The target is an SRPBCC domain-containing protein.

Target sequence: MTERSFTTTNVVDQTPMEVFDAVNNVRGWWSTDIDGPTDVAGAEFSYHYQDIHRHRFKIVEFVPGETVEWLCVEGYFNFTADPQERTDTRIRFDISPEGEGTRLRFTHVGLTRHHECYDVCANAWGGYVGSSLKTLIATGSGDRNNEVRNAEALQQRH

Starting minibinder: QKLGVNLSELSPEQKERFKNRVAFIFYEQLPSIRLQLVRDYGFEVEDIVNNDDDEVVSEKLQKVYEKAESSSFFKSIMDSIARFYERLR

In silico complex, binder last:
């Protein structure tokens, strides 16, 4: 059988345009450590964590209320045998009406079980798209609550 | 019941890659999940990735795994770590 790209689907009560706007508010559901525009066709944006990974995306498809697609123009991991294994993969959002609501299909095109990062990336996308983005769409706030640090962190300082 | 990770079996380069993968796995989680990993499962990522004592690190991961076995979600995170370990060695 052909290896399948990772995909997951949400159904929400909001309109296709509300979903589209939430998808493009990437800092609202994914990460605050993003440089560059996330809501302009053809723009590039990036994020990184230390020397462990960095990724840069170009918005290559941008159809209001219907489609957003990012090309991974640079994907770097310092822990994989092929550090560039995510380069040239694509992040695709497909938005369509479904009944009284809206279907959002997320696909990481080219992310398959042959990649060393598959399990972690699939799990992370399930959380960020399946929970954080869904909450952003429904409430206007993603799962980026303010309780990042707490009393346990103070107890673990030594 | 065993995670099957023993850092003493890895070369220095493999240990670095393993620890970098563990950090990636942890920090790619939602903030609320990272909090649960620390508070409820003892996944103290700094103590794992910055600790040079292979036996201590291996035991810390095993203890997290034992707590995580009752949750399919958190167990899947630990299973991902174990699968990466096996690909390295």
């Amino acid at each position: 059988m052909t290896e399948r790209s990772f995909t997951t689907t949400n159904v929400v009560d909001q309109t296709p345009m509300e979903v589209f706007d939430a998808v493009n508010n990437v800092r609202g559901w994914w990460s605050t450590d993003i440089d560059g525009p996330t809501d302009v066709a053809g723009a590039e944006f990036s994020y990184h964590y230390q020397d462990i990974h960095r990724h840069r995306f170009k918005i290559v498809e941008f159809v209001p209320g219907e489609t957003v697609e990012w090309l991974c123009v640079e994907g770097y991991f310092n822990f994989t045998a092929d550090p560039q294994e995510r380069t040239d993969t694509r992040i695709r959002f497909d938005i369509s009406p479904e009944g009284e609501g809206t279907r959002l299909r997320f696909t990481h095109v080219g992310l398959t079980r042959h990649h060393e990062c598959y399990d972690v990336c699939a799990n992370a996308w399930g959380g960020y798209v399946g929970s954080s983005l869904k909450t952003l769409i429904a409430t206007g706030s993603g799962d980026r609550n303010n309780e990042v640090r707490n009393a346990e962190a103070l107890q673990q300082r030594h | 019941q065993k995670l099957g990770v023993n850092l003493s079996e890895l070369s220095p380069e493999q240990k670095e890659r393993f620890k970098n993968r563990v950090a990636f796995i942890f920090y790619e989680q939602l903030p609320s999940i990272r909090l649960q990993l620390v508070r409820d499962y003892g996944f103290e990522v700094e103590d794992i990735v910055n600790n040079d004592d292979d036996e201590v690190v291996s035991e810390k991961l095993q203890k997290v795994y034992e707590k995580a076995e009752s949750s399919s979600f958190f167990k899947s995170i630990m299973d991902s770590i174990a699968r990466f370990y096996e690909r390295l060695r």

All structures and binding outcomes here are computed predictions, not laboratory measurements.

What does R39H do to binding? It is predicted to weaken it, so the starting design remains the template, the best design so far, on which each round builds. In the binder's second helix, Arg39 has no steady contact, whereas His39 rests against target Gln156. That added contact does not explain the decline.

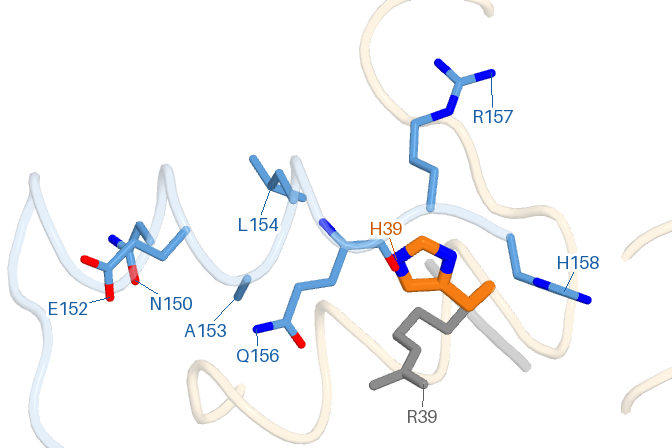
R39H near target Gln156 and Arg157, with the old side chain gray, the new one orange and target residues blue. These views use one predicted model apiece and draw its polar contacts as dashes; the text counts only contacts that most of the models share.

If we swap in R87K, does the binder hold onto the target any differently? Yes, its modelled hold loosens, and Arg87 stays. At this fifth-helix position, arginine and lysine both only graze target Glu116, leaving the cause unclear.

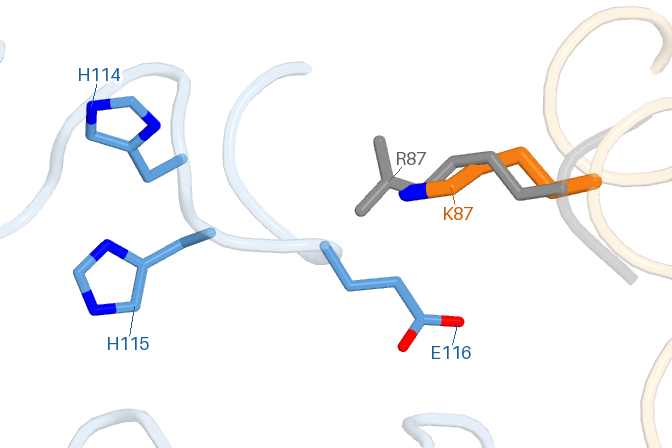
R87K beside target His114, His115 and Glu116.

Suppose someone swaps in R21F. Is that an upgrade for binding? Yes, a predicted upgrade, and it enters the template. In the first helix, Arg21 lies against target Phe79 and hydrogen-bonds to the backbone of target Glu116. Phe21 gives up that bond but touches both Phe79 and Val120, a nonpolar target patch that probably suits a ring better than a charge. Nearby, binder Arg17 and Asn20 also gain contacts.

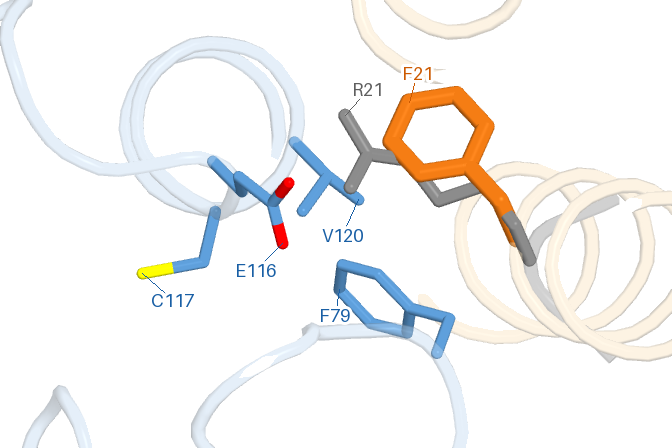
R21F with target Phe79, Glu116 and Val120.

True or false: R17Q with E46Q would boost affinity. False; computed affinity goes down, and neither is kept. First-helix Arg17 forms a salt bridge with target Glu116, bonds to the backbone of Phe79 and lies along Thr80 and Ala81. The shorter, neutral Gln17 merely brushes Phe79. Third-helix Glu46 has no steady contact, and Gln46 hardly reaches target Leu154. Losing Arg17 is the likelier cause, though this round cannot separate the two.

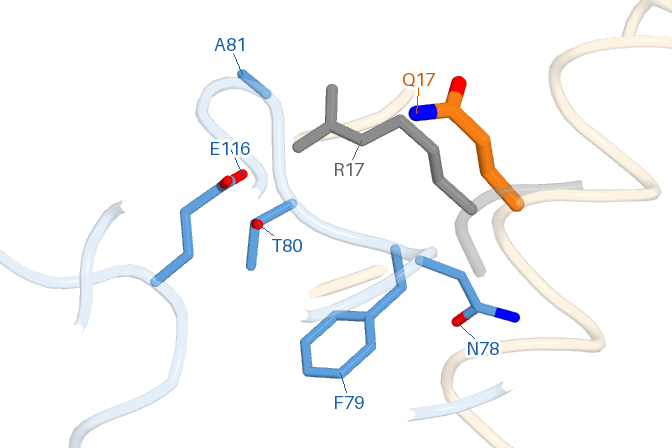
R17Q with target Phe79, Thr80, Ala81 and Glu116.

Does binding rise after Y27T and R34L? No, it falls in the prediction, and the template stands. In the first helix, Thr27 keeps tyrosine's contact with target Tyr49 and adds a backbone hydrogen bond to Asn145, but loses Ile52. In the second, Leu34 cannot reproduce arginine's hydrogen bonds to target Asn145 and Asn150. Either loss could matter.

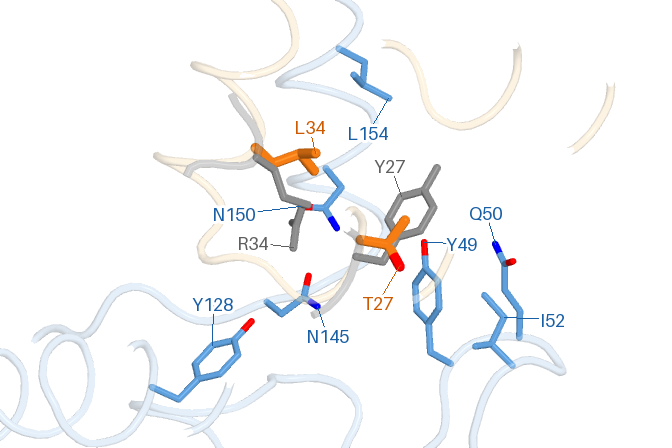
Y27T and R34L with target Tyr49, Ile52, Asn145 and Asn150.

Are I25M and L35E likely to make the binder stickier? Yes, it is expected to be stickier, and both carry forward. First-helix Met25 touches target Val120, as isoleucine does. In the second helix, Glu35 trades leucine's nonpolar contacts with target Ala153 and Leu154 for a salt bridge to Arg149. The charge pairing is a plausible benefit, but neither change is tested alone.

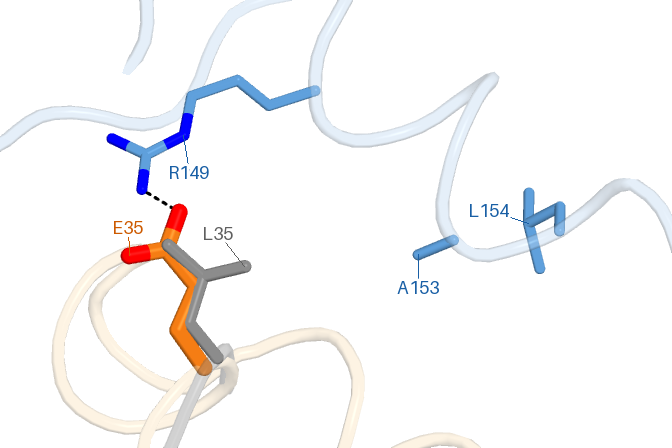
L35E with target Arg149, Ala153 and Leu154.

What does I33F do to binding? It strengthens predicted binding and joins the template. Second-helix Ile33 has no lasting contact, and Phe33 only skims target Gly127. Elsewhere, binder Phe24, Met25 and Glu28 gain contacts with target Asn78, Asp119 and His53, respectively, although some hydrogen bonds disappear. The larger ring may help indirectly, by adjusting how the binder sits.

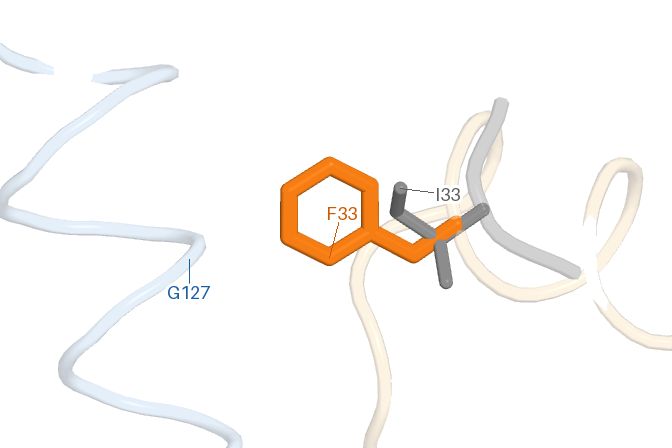
I33F beside target Gly127.

If we swap in L30I and P31L, does the binder hold on any differently? Yes, it is predicted to hold less well, so both are dropped. In the loop before the second helix, Ile30 keeps leucine's contacts with target Gly127, Tyr128 and Asp143. Pro31, starting that helix, nestles against target Tyr128, Asp143, Arg144, Asn145 and Arg149. Leu31 retains only the Arg149 packing, while its backbone bonds to Asp143. Proline's compact ring probably fits better, though Ile30 may contribute to the decline.

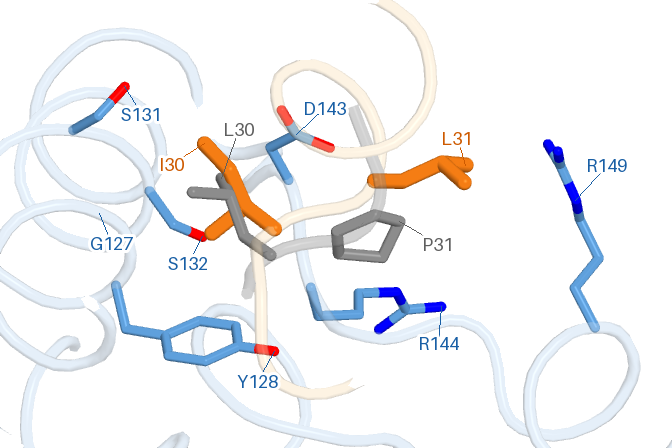
L30I and P31L with target Gly127, Tyr128, Asp143 and Arg149.

Suppose P31L comes with R87Q instead. Is that an upgrade? No, it is a large predicted downgrade, and the template is unchanged. Leu31 again loses most of proline's contacts. Arg87 by now lies against target Glu116 and bonds to the backbone of Arg113, whereas Gln87 scarcely meets Glu116. Both rounds containing Leu31 fare worse, which casts suspicion on it without isolating it.

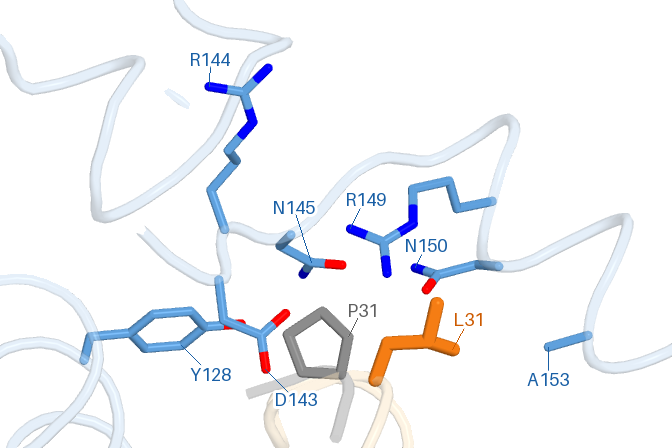
P31L with target Tyr128, Asp143, Arg144, Asn145 and Arg149.

True or false: F73Y would boost affinity. False; modelled affinity drops, and Phe73 stays. This fifth-helix phenylalanine makes no steady contact, while tyrosine touches and hydrogen-bonds to target Asn123. However, binder Phe24, Met25 and Tyr27 lose contacts with target Asn78, Asp119 and Ala153, respectively. The new bond may come at the expense of the first helix's fit.

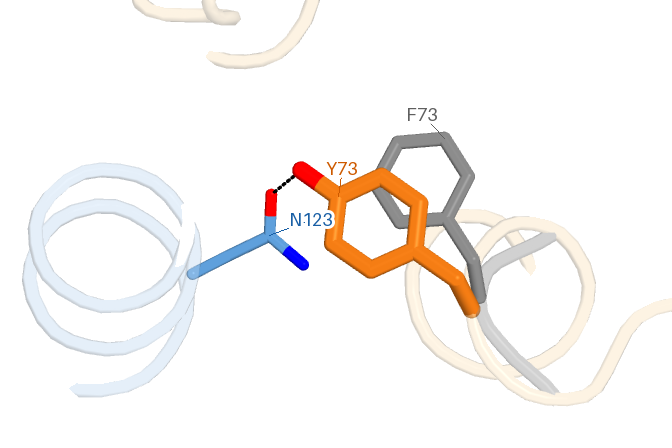
F73Y beside target Asn123.

Does binding rise after A23K and F24A? Yes, it rises in the prediction, and the template takes both first-helix changes. Ala23 has no steady contact, and Lys23 just brushes target Ile52. Phe24 touches target Ile52, His53, Phe77, Asn78 and Phe79, while the much smaller Ala24 sits against Phe79 and Val120. Binder Tyr27 now reaches target Ile52, Glu28 reaches Phe77, and Met25 reaches Asn123. Removing the ring may let these neighbours settle in, although the credit belongs to the pair.

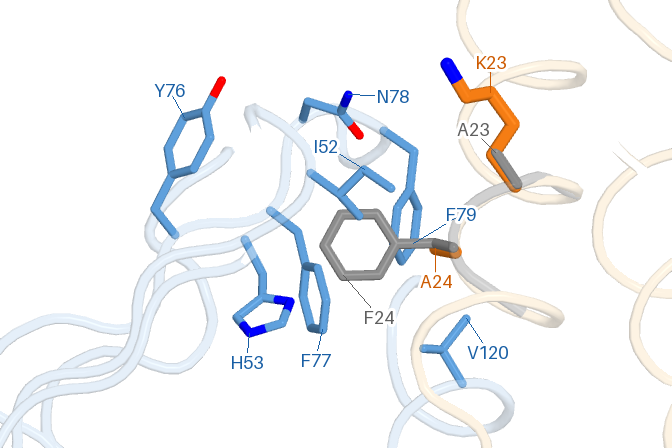
A23K and F24A with target Ile52, Phe77, Phe79 and Val120.

Is R34Y likely to make the binder stickier? No, it is expected to be less sticky, so Arg34 remains. Arginine hydrogen-bonds to target Asn145 and the backbone of Arg149; tyrosine instead leans on Ala153 and Leu154. Binder Glu28, Phe33 and Ile77 also lose contacts. Nonpolar packing seems a poor substitute for arginine's long polar reach.

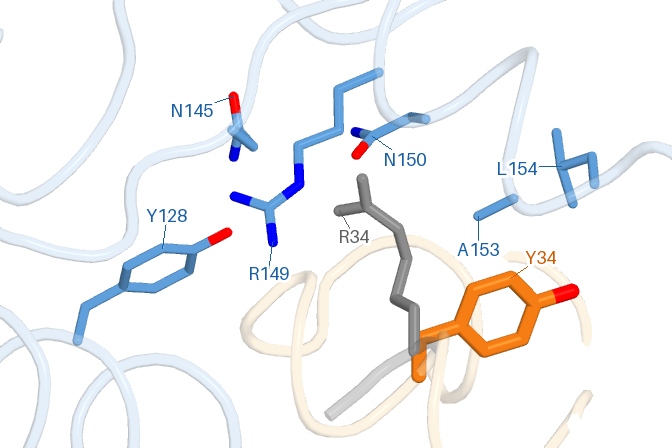
R34Y with target Asn145, Arg149, Ala153 and Leu154.

What does M25K do to binding? It greatly weakens predicted binding and is discarded. Met25 lies against target Val120 and Asn123, but Lys25 keeps only Val120. Binder Glu28, Phe33 and Ser76 lose contacts too, and new polar links, including a salt bridge from binder Lys23 to target Asp51, do not compensate. Placing a charge against this nonpolar spot is probably costly.

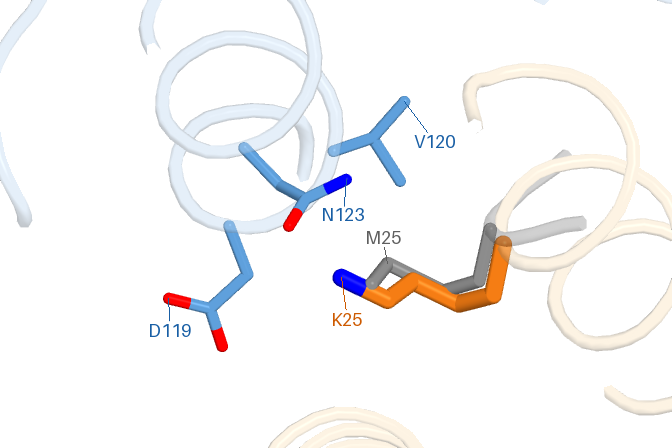
M25K with target Asp119, Val120 and Asn123.

If we swap in S32H and R34H, does the binder hold on any differently? Yes, its computed hold weakens, and neither second-helix change is kept. Ser32 bonds to target Asp143 through both side chain and backbone, whereas the bulkier His32 only grazes Arg149. His34 loses arginine's hydrogen bonds and finds no steady partner. Either loss could account for the result.

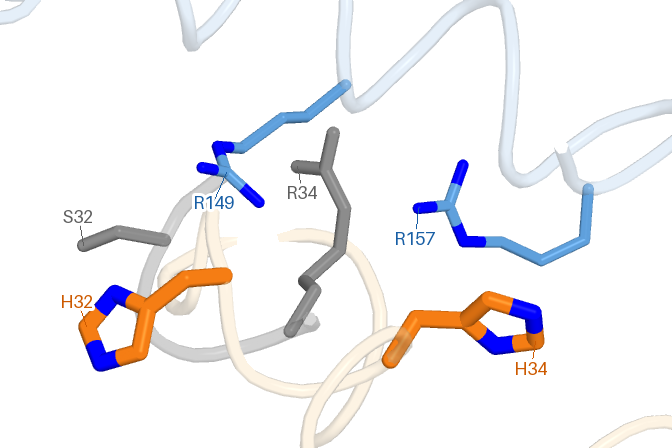
S32H and R34H near target Arg149 and Arg157, with the old binder laid onto the new pose.

Suppose someone swaps in M25K with E35R. Is that an upgrade? No, it is a large predicted downgrade, and the template stands. Lys25 now forms a salt bridge with target Asp119 but gives up methionine's packing. Arg35 loses glutamate's salt bridge to target Arg149, which may repel it, and binder Glu28 lets go of target His53 and Phe77. Since M25K alone fares much worse, the share due to E35R is uncertain.

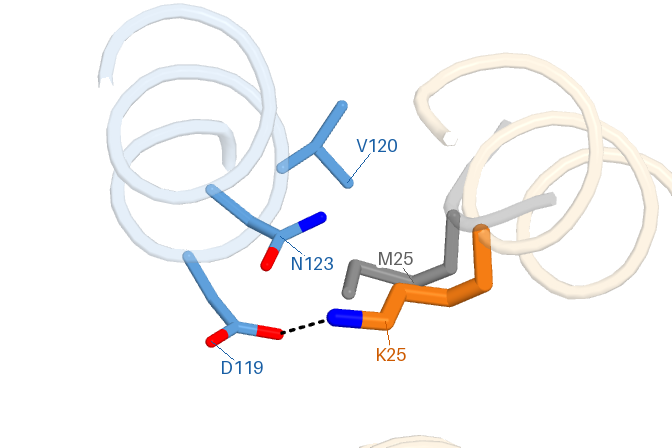
M25K beside target Asp119, Val120 and Asn123.

The best design overall carries R21F, A23K, F24A, I25M, I33F and L35E. It is predicted to bind far better than the start, with a confidently modelled interface.

Final sequence: QKLGVNLSELSPEQKERFKNFVKAMFYEQLPSFREQLVRDYGFEVEDIVNNDDDEVVSEKLQKVYEKAESSSFFKSIMDSIARFYERLR

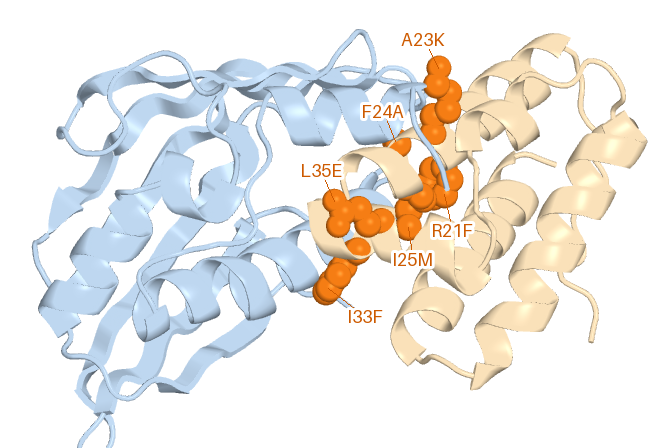
The final complex, with the target pale blue, the binder pale orange and side chains that differ from the start as orange spheres.

The predictions favor a binder whose first helix covers target Phe79 and Val120 with nonpolar side chains: an aromatic at 21, methionine at 25 and, in combination with Lys23, a small alanine at 24. Around these, binder Arg17 pairs with target Glu116, Tyr27 lies against Tyr49 and Ile52, and Glu28 bonds to His53.

In the second helix, they favor compact Pro31 and Ser32 against target Asp143, a phenylalanine at 33, a long hydrogen-bond donor at 34 and an acid at 35 facing target Arg149. From the fifth helix, binder Arg83 and Arg87 meet the target's acidic Asp119 and Glu116.

The predictions argue most clearly against lysine at 25. Every replacement of Arg34 or Arg87 also fares worse, as do the paired changes that remove Arg17, Tyr27, Pro31 or Ser32. A new contact alone, as with His39 or Tyr73, does not ensure better predicted binding.